Interviewer: The target is 3-hydroxyacyl-CoA dehydrogenase from Sulfobacillus: MAQEWEGELLTRFQLATFLEAVRLYDEGIANAEDIDIAMRAGAGLPMGPFAWADETGLDVILEQLQQLTRAGNPNFAPPESLTDKVARGQLGNKSKRGYLRH

The starting nanobody, numbered sequentially along its chain, is: EVQLVESGGGLVQPGGSLRLSCAASRFTSDPYKMYWVRQAPGKGLEWVSEINLRVNTIKYPDSVKGRFTISRDNAKNTLYLQMNSLRPEDTAVYYCAAVVRISVGGGTSYSAYRGQGTLVTVSS

This is the structural model for those sequences.
């Protein structure tokens, strides 16, 4: 019981971090590699948000965001670049194409 | 909810042509982009054409550029893919896909849809 909500908390934290990184990416502020480097260096993360997303699977993340949005959490609404990449089959590490070069 | 139905697949000899159709219905949100993507046996999805409906731009990867043409009949809500000079490597299930803009909590979000696919086999 307690372990299930801990996993949900971690998932929401990872999704929120990723969504902020995607916001910068979609605005054209920096490329995905530079954002990951900055997040690892500045926030001490073992893995940047785009590397995490490509490893997890962009389709999996899209489904998770859609579920949260349908449950009434509009802050988790799927962003443009994620939805676009999933539509064209760029799913991350498993497809050799995602946010990062593979 | 958006529905996408592909048709026009079949068996064709190398060098031949096929025209795929994608009937789109039940759009309740602004259309944004449409794609043709394909999946060869045992392989992942590969996009083969994009049309951006907001700015009327079209893109192709090098593997099909000059051979494939995407087009849309807005009056019929139908997306087309004209495939010429077909090669055995083009054998795949071809899917139509769409990204639509939607409103969520006063902001903008996006949803993706993909049809069931139509099989194209290029073999002699």
């Amino acid at each position: 019981m307690a372990q299930e909500w801990e996993g949900e908390l971690l998932t929401r934290f990872q999704l929120a971090t990723f969504l902020e990184a995607v916001r910068l990416y979609d605005e054209g502020i920096a490329n995905a590699e530079d954002i990951d480097i900055a997040m690892r260096a500045g926030a001490g993360l073992p893995m940047g948000p785009f590397a995490w997303a490509d490893e997890t699977g962009l389709d999996v993340i899209l489904e998770q965001l859609q579920q949260l949005t349908r449950a009434g959490n509009p802050n988790f609404a799927p962003p443009e670049s994620l939805t676009d990449k999933v539509a064209r089959g760029q799913l991350g590490n498993k497809s050799k194409r995602g946010y990062l070069r593979h | 909810e958006v529905q996408l139905v592909e048709s026009g697949g079949g068996l064709v000899q190398p060098g031949g042509s096929l025209r795929l159709s994608c009937a789109a219905s039940r759009f309740t949100s602004d259309p944004y982009k449409m794609y043709w993507v394909r999946q060869a046996p045992g392989k992942g999805l590969e996009w083969v054409s994009e049309i951006n409906l907001r700015v009327n731009t079209i893109k192709y990867p090098d593997s099909v550029k000059g051979r494939f043409t995407i087009s849309r009949d807005n009056a019929k809500n139908t997306l087309y893919l004209q495939m010429n000079s077909l090669r055995p490597e083009d054998t795949a299930v071809y899917y139509c896909a769409a990204v639509v803009r939607i409103s969520v909590g006063g902001g903008t979000s996006y949803s993706a849809y993909r049809g069931q696919g139509t099989l194209v086999t290029v073999s002699s």

Designer: All structures and binding effects here are computed and would need confirming by experiment.

Interviewer: Does Y110V, in the binder's CDR3, sacrifice binding strength?

Designer: Yes, predicted strength falls sharply. Y110 lies against target P79, E80 and T83, and its backbone hydrogen-bonds to P78 and T83. With valine, no reliable binding arrangement emerges, perhaps because it cannot cover the ring's surface. Tyrosine stays.

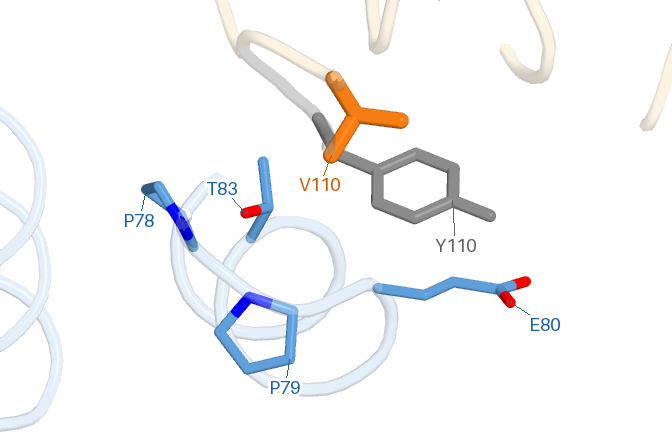
Y110V overlaid on the earlier pose, with the old side chain gray, the new one orange, and target P78, P79, E80 and T83 blue. Here and below, any dashes link polar atoms that lie close in one sampled model; the text follows the consensus of the predictions, so the two can differ.

Interviewer: Does the nanobody bind better with K33T in CDR1?

Designer: No, it is predicted to bind worse. Lysine forms a salt bridge with target D84, despite sitting near the target's positive R88. The variant's placement is uncertain; threonine may be too short to reach D84.

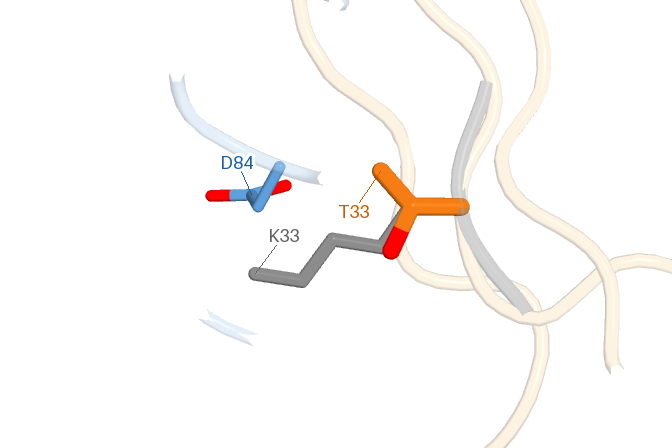
K33T overlaid on the earlier pose, beside target D84.

Interviewer: If Y35E and S111R were made together, would binding suffer?

Designer: Yes, modelled binding suffers badly. Y35 in CDR1 hydrogen-bonds to target D84 and rests against A87 and R88, while S111 in CDR3 only grazes target T83. The variant has no convincing fit. Glutamate could repel D84, but either substitution may be responsible.

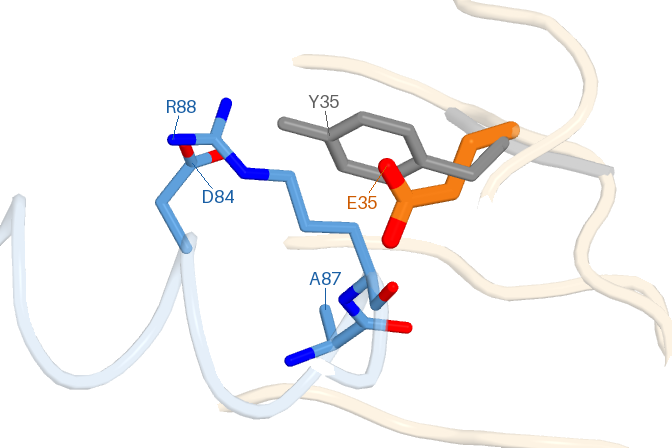
Y35E overlaid on the earlier pose, near target D84, A87 and R88.

Interviewer: Does pairing K33H with G107R sacrifice strength?

Designer: No, predicted strength improves. H33 replaces the salt bridge to target D84 with a hydrogen bond and packing, and removes lysine's charge near target R88. In CDR3, G107 had no steady contact, whereas arginine lies against target P74 and N75 and hydrogen-bonds to N75. Binder Y110 loses its backbone bond to target T83. Neither substitution can take sole credit, and both enter the working design.

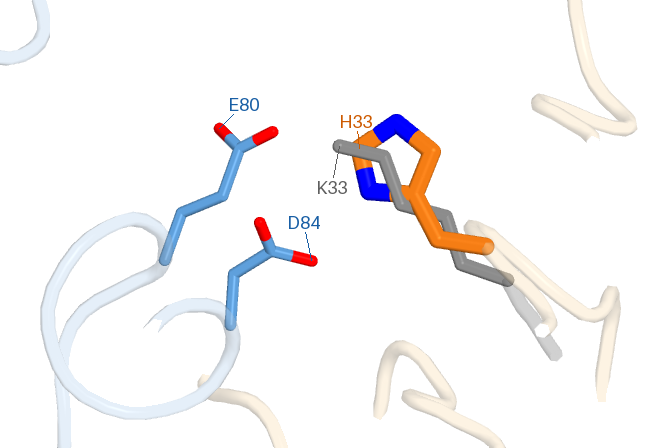
K33H beside target E80 and D84.

Interviewer: Is binding better with S109R in CDR3?

Designer: No, the prediction is worse. Serine hydrogen-bonds to the backbone of target P78. With arginine, the nanobody sits differently and this residue only brushes target P46, suggesting that a long side chain fits the original site poorly.

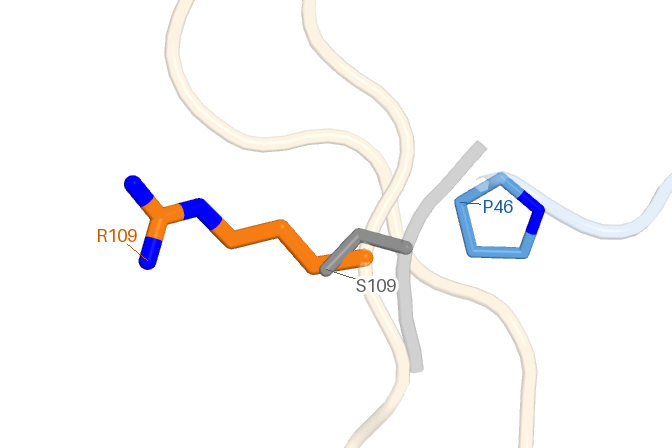
S109R near target P46, with the old binder overlaid on the new pose.

Interviewer: Would binding suffer with Y110Q?

Designer: Yes, severely, in the prediction. Glutamine is polar but lacks the flat ring that tyrosine sets against target P79, E80 and T83. That may be why the variant cannot be placed with confidence.

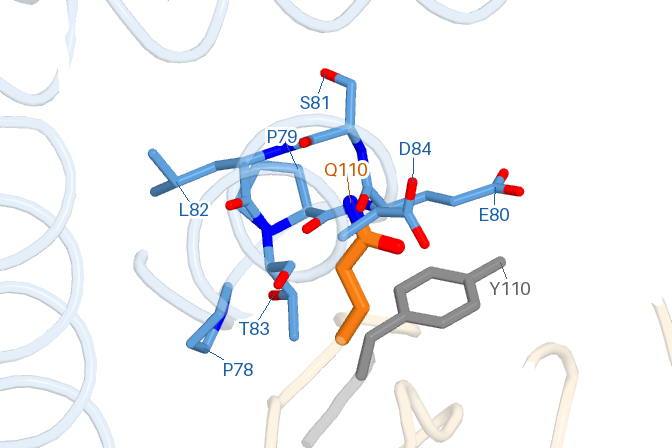
Y110Q overlaid on the earlier pose, along target P78 through D84.

Interviewer: Does V104L in CDR3 cost binding strength?

Designer: Yes, computed strength drops. Both side chains touch target T69. Elsewhere, binder Y110 regains its backbone bond to target T83, while binder S109 loses its bond to target P78. The larger leucine may shift the loop, though these contacts do not clearly explain the loss.

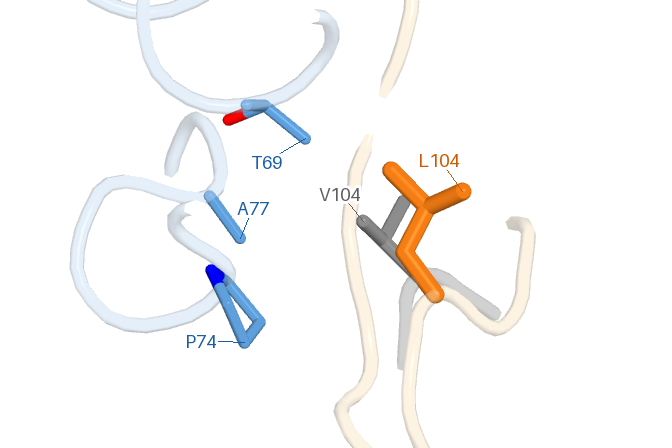
V104L near target T69, P74 and A77.

Interviewer: Does the nanobody bind better with V99K and S109L, both in CDR3?

Designer: No, it is expected to bind far worse, and no dependable complex emerges. Lysine brings length and charge where valine meets target T83, and leucine cannot make serine's hydrogen bond to target P78. Their effects cannot be separated.

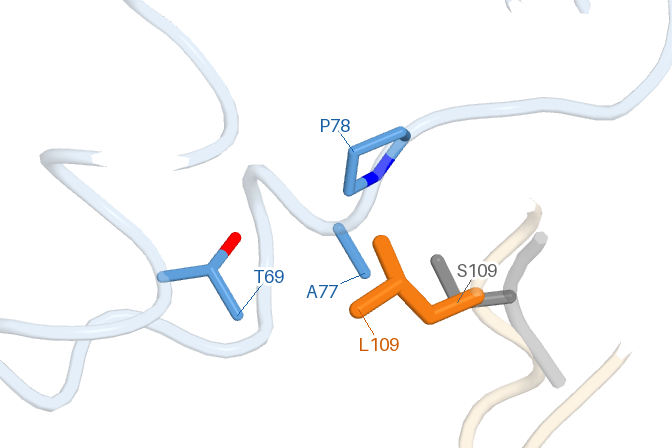
S109L overlaid on the earlier pose, near target T69, A77 and P78.

Interviewer: If Y110R and S111T were made, would binding suffer?

Designer: Yes, predicted binding suffers greatly, and the arrangement is unresolved. Binder S111 only skims target T83, whereas Y110 covers the target's P79, E80 and T83. Losing the ring is the likelier cause, given the earlier Y110 variants, though threonine may contribute.

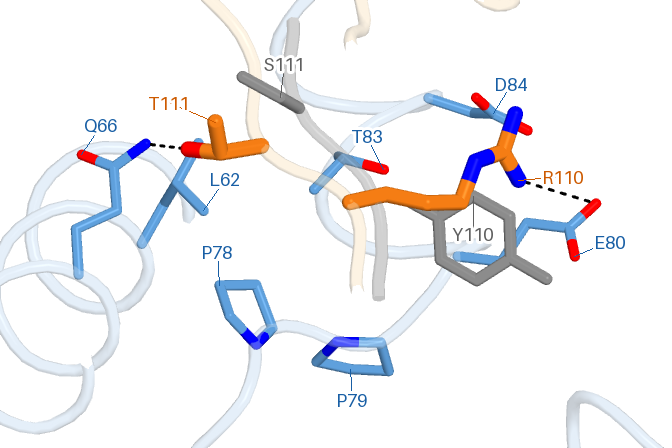
Y110R and S111T near target Q66, P78, P79, E80 and T83.

Interviewer: Does V104Q sacrifice strength?

Designer: Yes, modelled strength declines. Valine's contact with target T69 disappears, glutamine finds no steady partner, and binder S109 loses its bond to target P78. Taken with leucine, this suggests that a compact hydrophobic side chain suits the position.

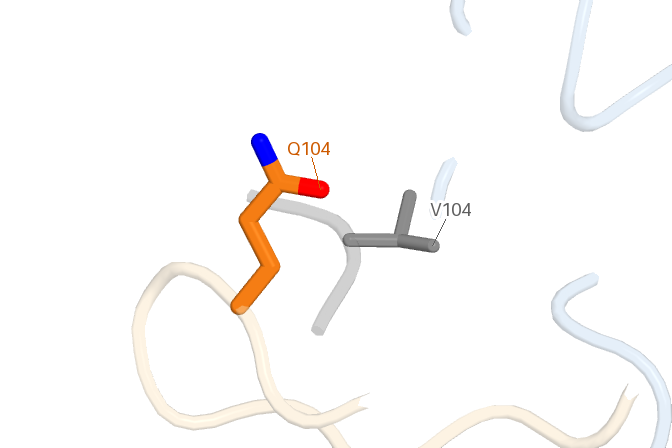
V104Q, with the old binder overlaid on the new pose.

Interviewer: Is binding better with V99D?

Designer: No, the prediction is far worse, with no trustworthy placement. Valine rests against target T83. Aspartate would put a negative charge there, plausibly partly buried and unfavorably close to target D84.

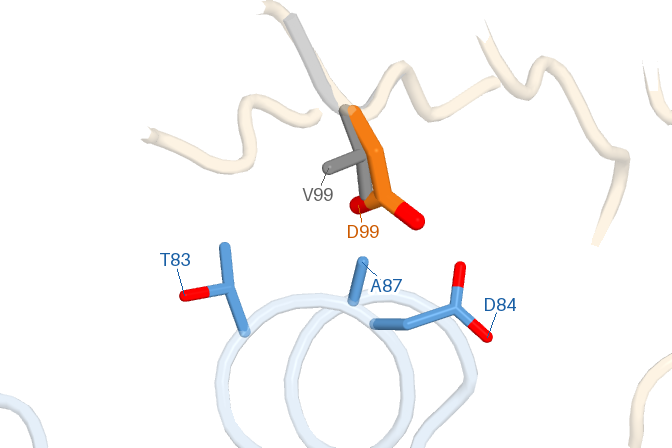
V99D overlaid on the earlier pose, near target T83, D84 and A87.

Interviewer: Would binding suffer with Y32S and A112E?

Designer: Yes, computed binding suffers heavily. Y32 in CDR1 lies against target E80, and A112 in CDR3 against target A87. The variant has no clear docking position. Losing the ring or crowding A87 with a charged side chain could each explain it. The working design still carries only K33H and G107R.

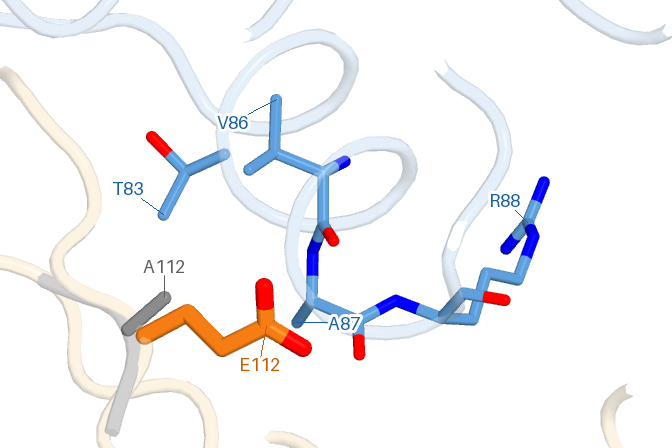
A112E overlaid on the earlier pose, near target T83, V86, A87 and R88.

Interviewer: Does S111F sacrifice binding strength?

Designer: No, predicted strength improves. Where serine hardly reached target T83, phenylalanine nestles against target Q66, T69, R70 and P78, probably covering their nonpolar portions. The backbones of binder Y110 and A112 gain hydrogen bonds to target T83 and Q66 respectively, although binder S109 loses its bond to target P78. S111F joins the working design.

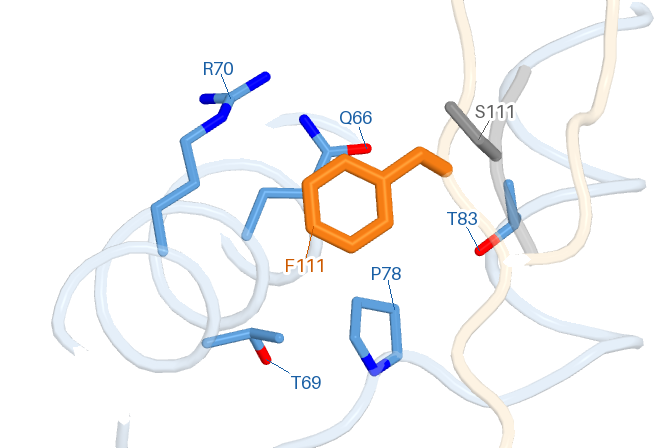
S111F among target Q66, T69, R70, P78 and T83.

Interviewer: Does the nanobody bind better with F111V?

Designer: No, it is modelled to bind far worse, without a well-defined complex. Valine is hydrophobic but presumably too short to span the patch from target Q66 to P78. Size cannot be everything, since the smaller serine allowed a defined fit.

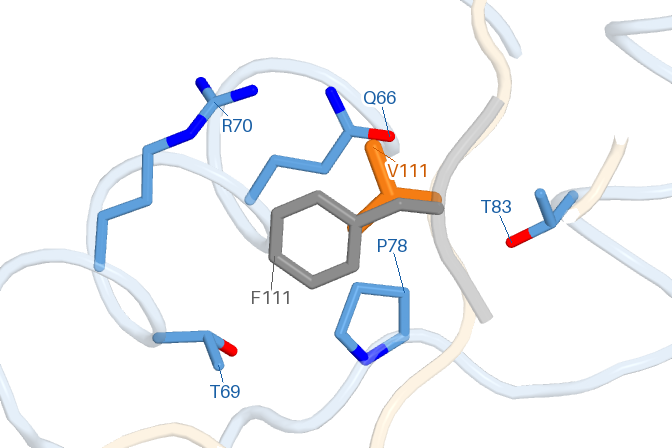
F111V overlaid on the earlier pose, near target Q66, T69, R70 and P78.

Interviewer: If S109G were made, would binding suffer?

Designer: No, predicted binding actually improves. By now serine only leans on target A77, so it has no bond to target P78 to lose. Glycine lightly touches both, and binder V104 gains contact with target P74. Removing the side chain may let the loop settle more closely. The working design takes S109G.

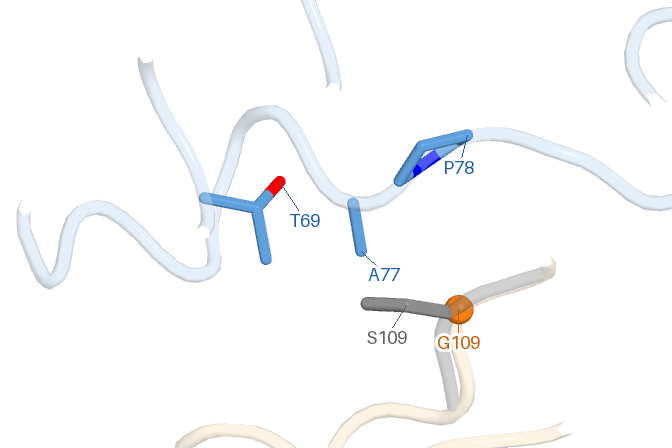
S109G near target T69, A77 and P78.

Interviewer: Does combining Y32P and F111E sacrifice strength?

Designer: Yes, expected strength falls. Proline loses tyrosine's hydrogen bond and packing with target E80, and glutamate gives up phenylalanine's patch to graze target T83. Binder A97 loses contact with target A87, and the backbone bonds to target T83 and Q66 go too. In return, binder Y35 hydrogen-bonds to target R88, and binder E50 and R54 form salt bridges with target R88 and E80 respectively. These apparently fail to compensate, and neither substitution is kept.

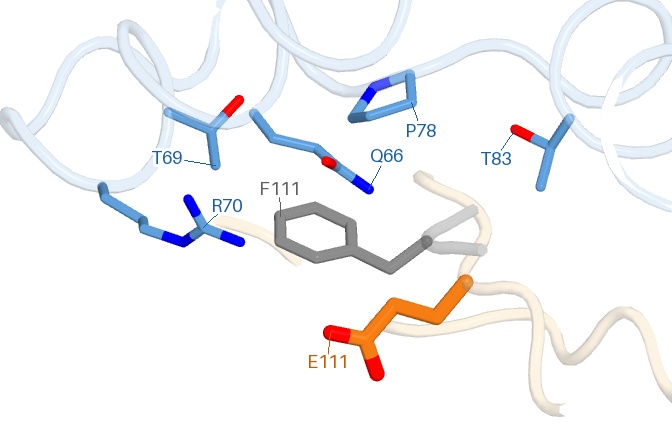
F111E near target Q66, T69, R70, P78 and T83.

Interviewer: Is binding better with Y110L?

Designer: No, the prediction is far worse. Leucine keeps the packing with target E80 and T83 and the backbone bond to T83, but loses target P79 and the backbone pairing with P78. Binder Y35 and V104 also lose packing against target D84 and P74 respectively. Tyrosine seems to help seat the wider interface.

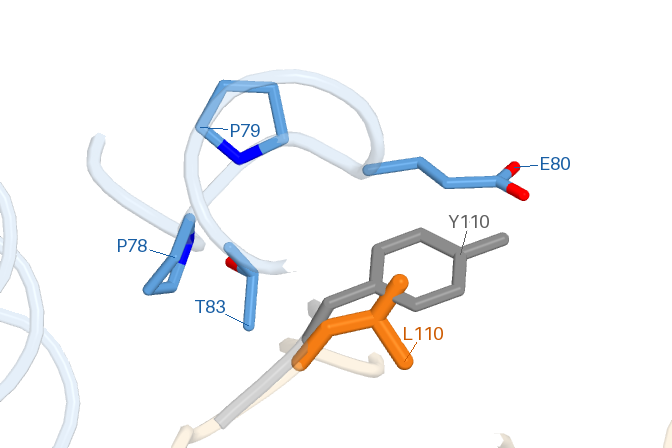
Y110L beside target P78, P79, E80 and T83.

Interviewer: Which design comes out best overall?

Designer: The one carrying K33H, G107R, S109G and S111F, predicted to bind far better than the start, with a confidently modelled interface: EVQLVESGGGLVQPGGSLRLSCAASRFTSDPYHMYWVRQAPGKGLEWVSEINLRVNTIKYPDSVKGRFTISRDNAKNTLYLQMNSLRPEDTAVYYCAAVVRISVGGRTGYFAYRGQGTLVTVSS

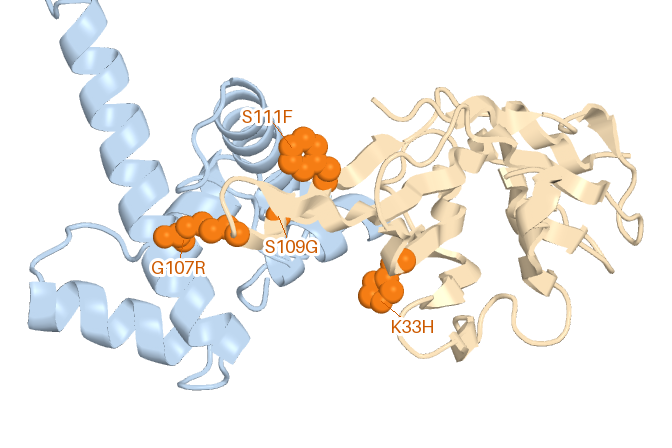
The final complex, with the target pale blue, the binder pale orange, and side chains that differ from the start as orange spheres.

Interviewer: What does this target want from a binder?

Designer: The predictions favor two neighboring aromatic residues in CDR3: Y110 along target P78 to T83, and F111 against target Q66, T69, R70 and P78. Around them, they favor compact valines at binder positions 99 and 104, and glycine at 109. In CDR1, Y32 hydrogen-bonds to target E80, and H33 and Y35 to target D84. R107 reaches target P74 and N75, though its benefit is seen only together with H33. Framework V37, L45 and W47 cover target R88 and G89.

The predictions argue against replacing either CDR3 ring, even with valine or leucine, and against bulk at binder position 109, longer side chains at 104, charge at 99 or threonine at 33.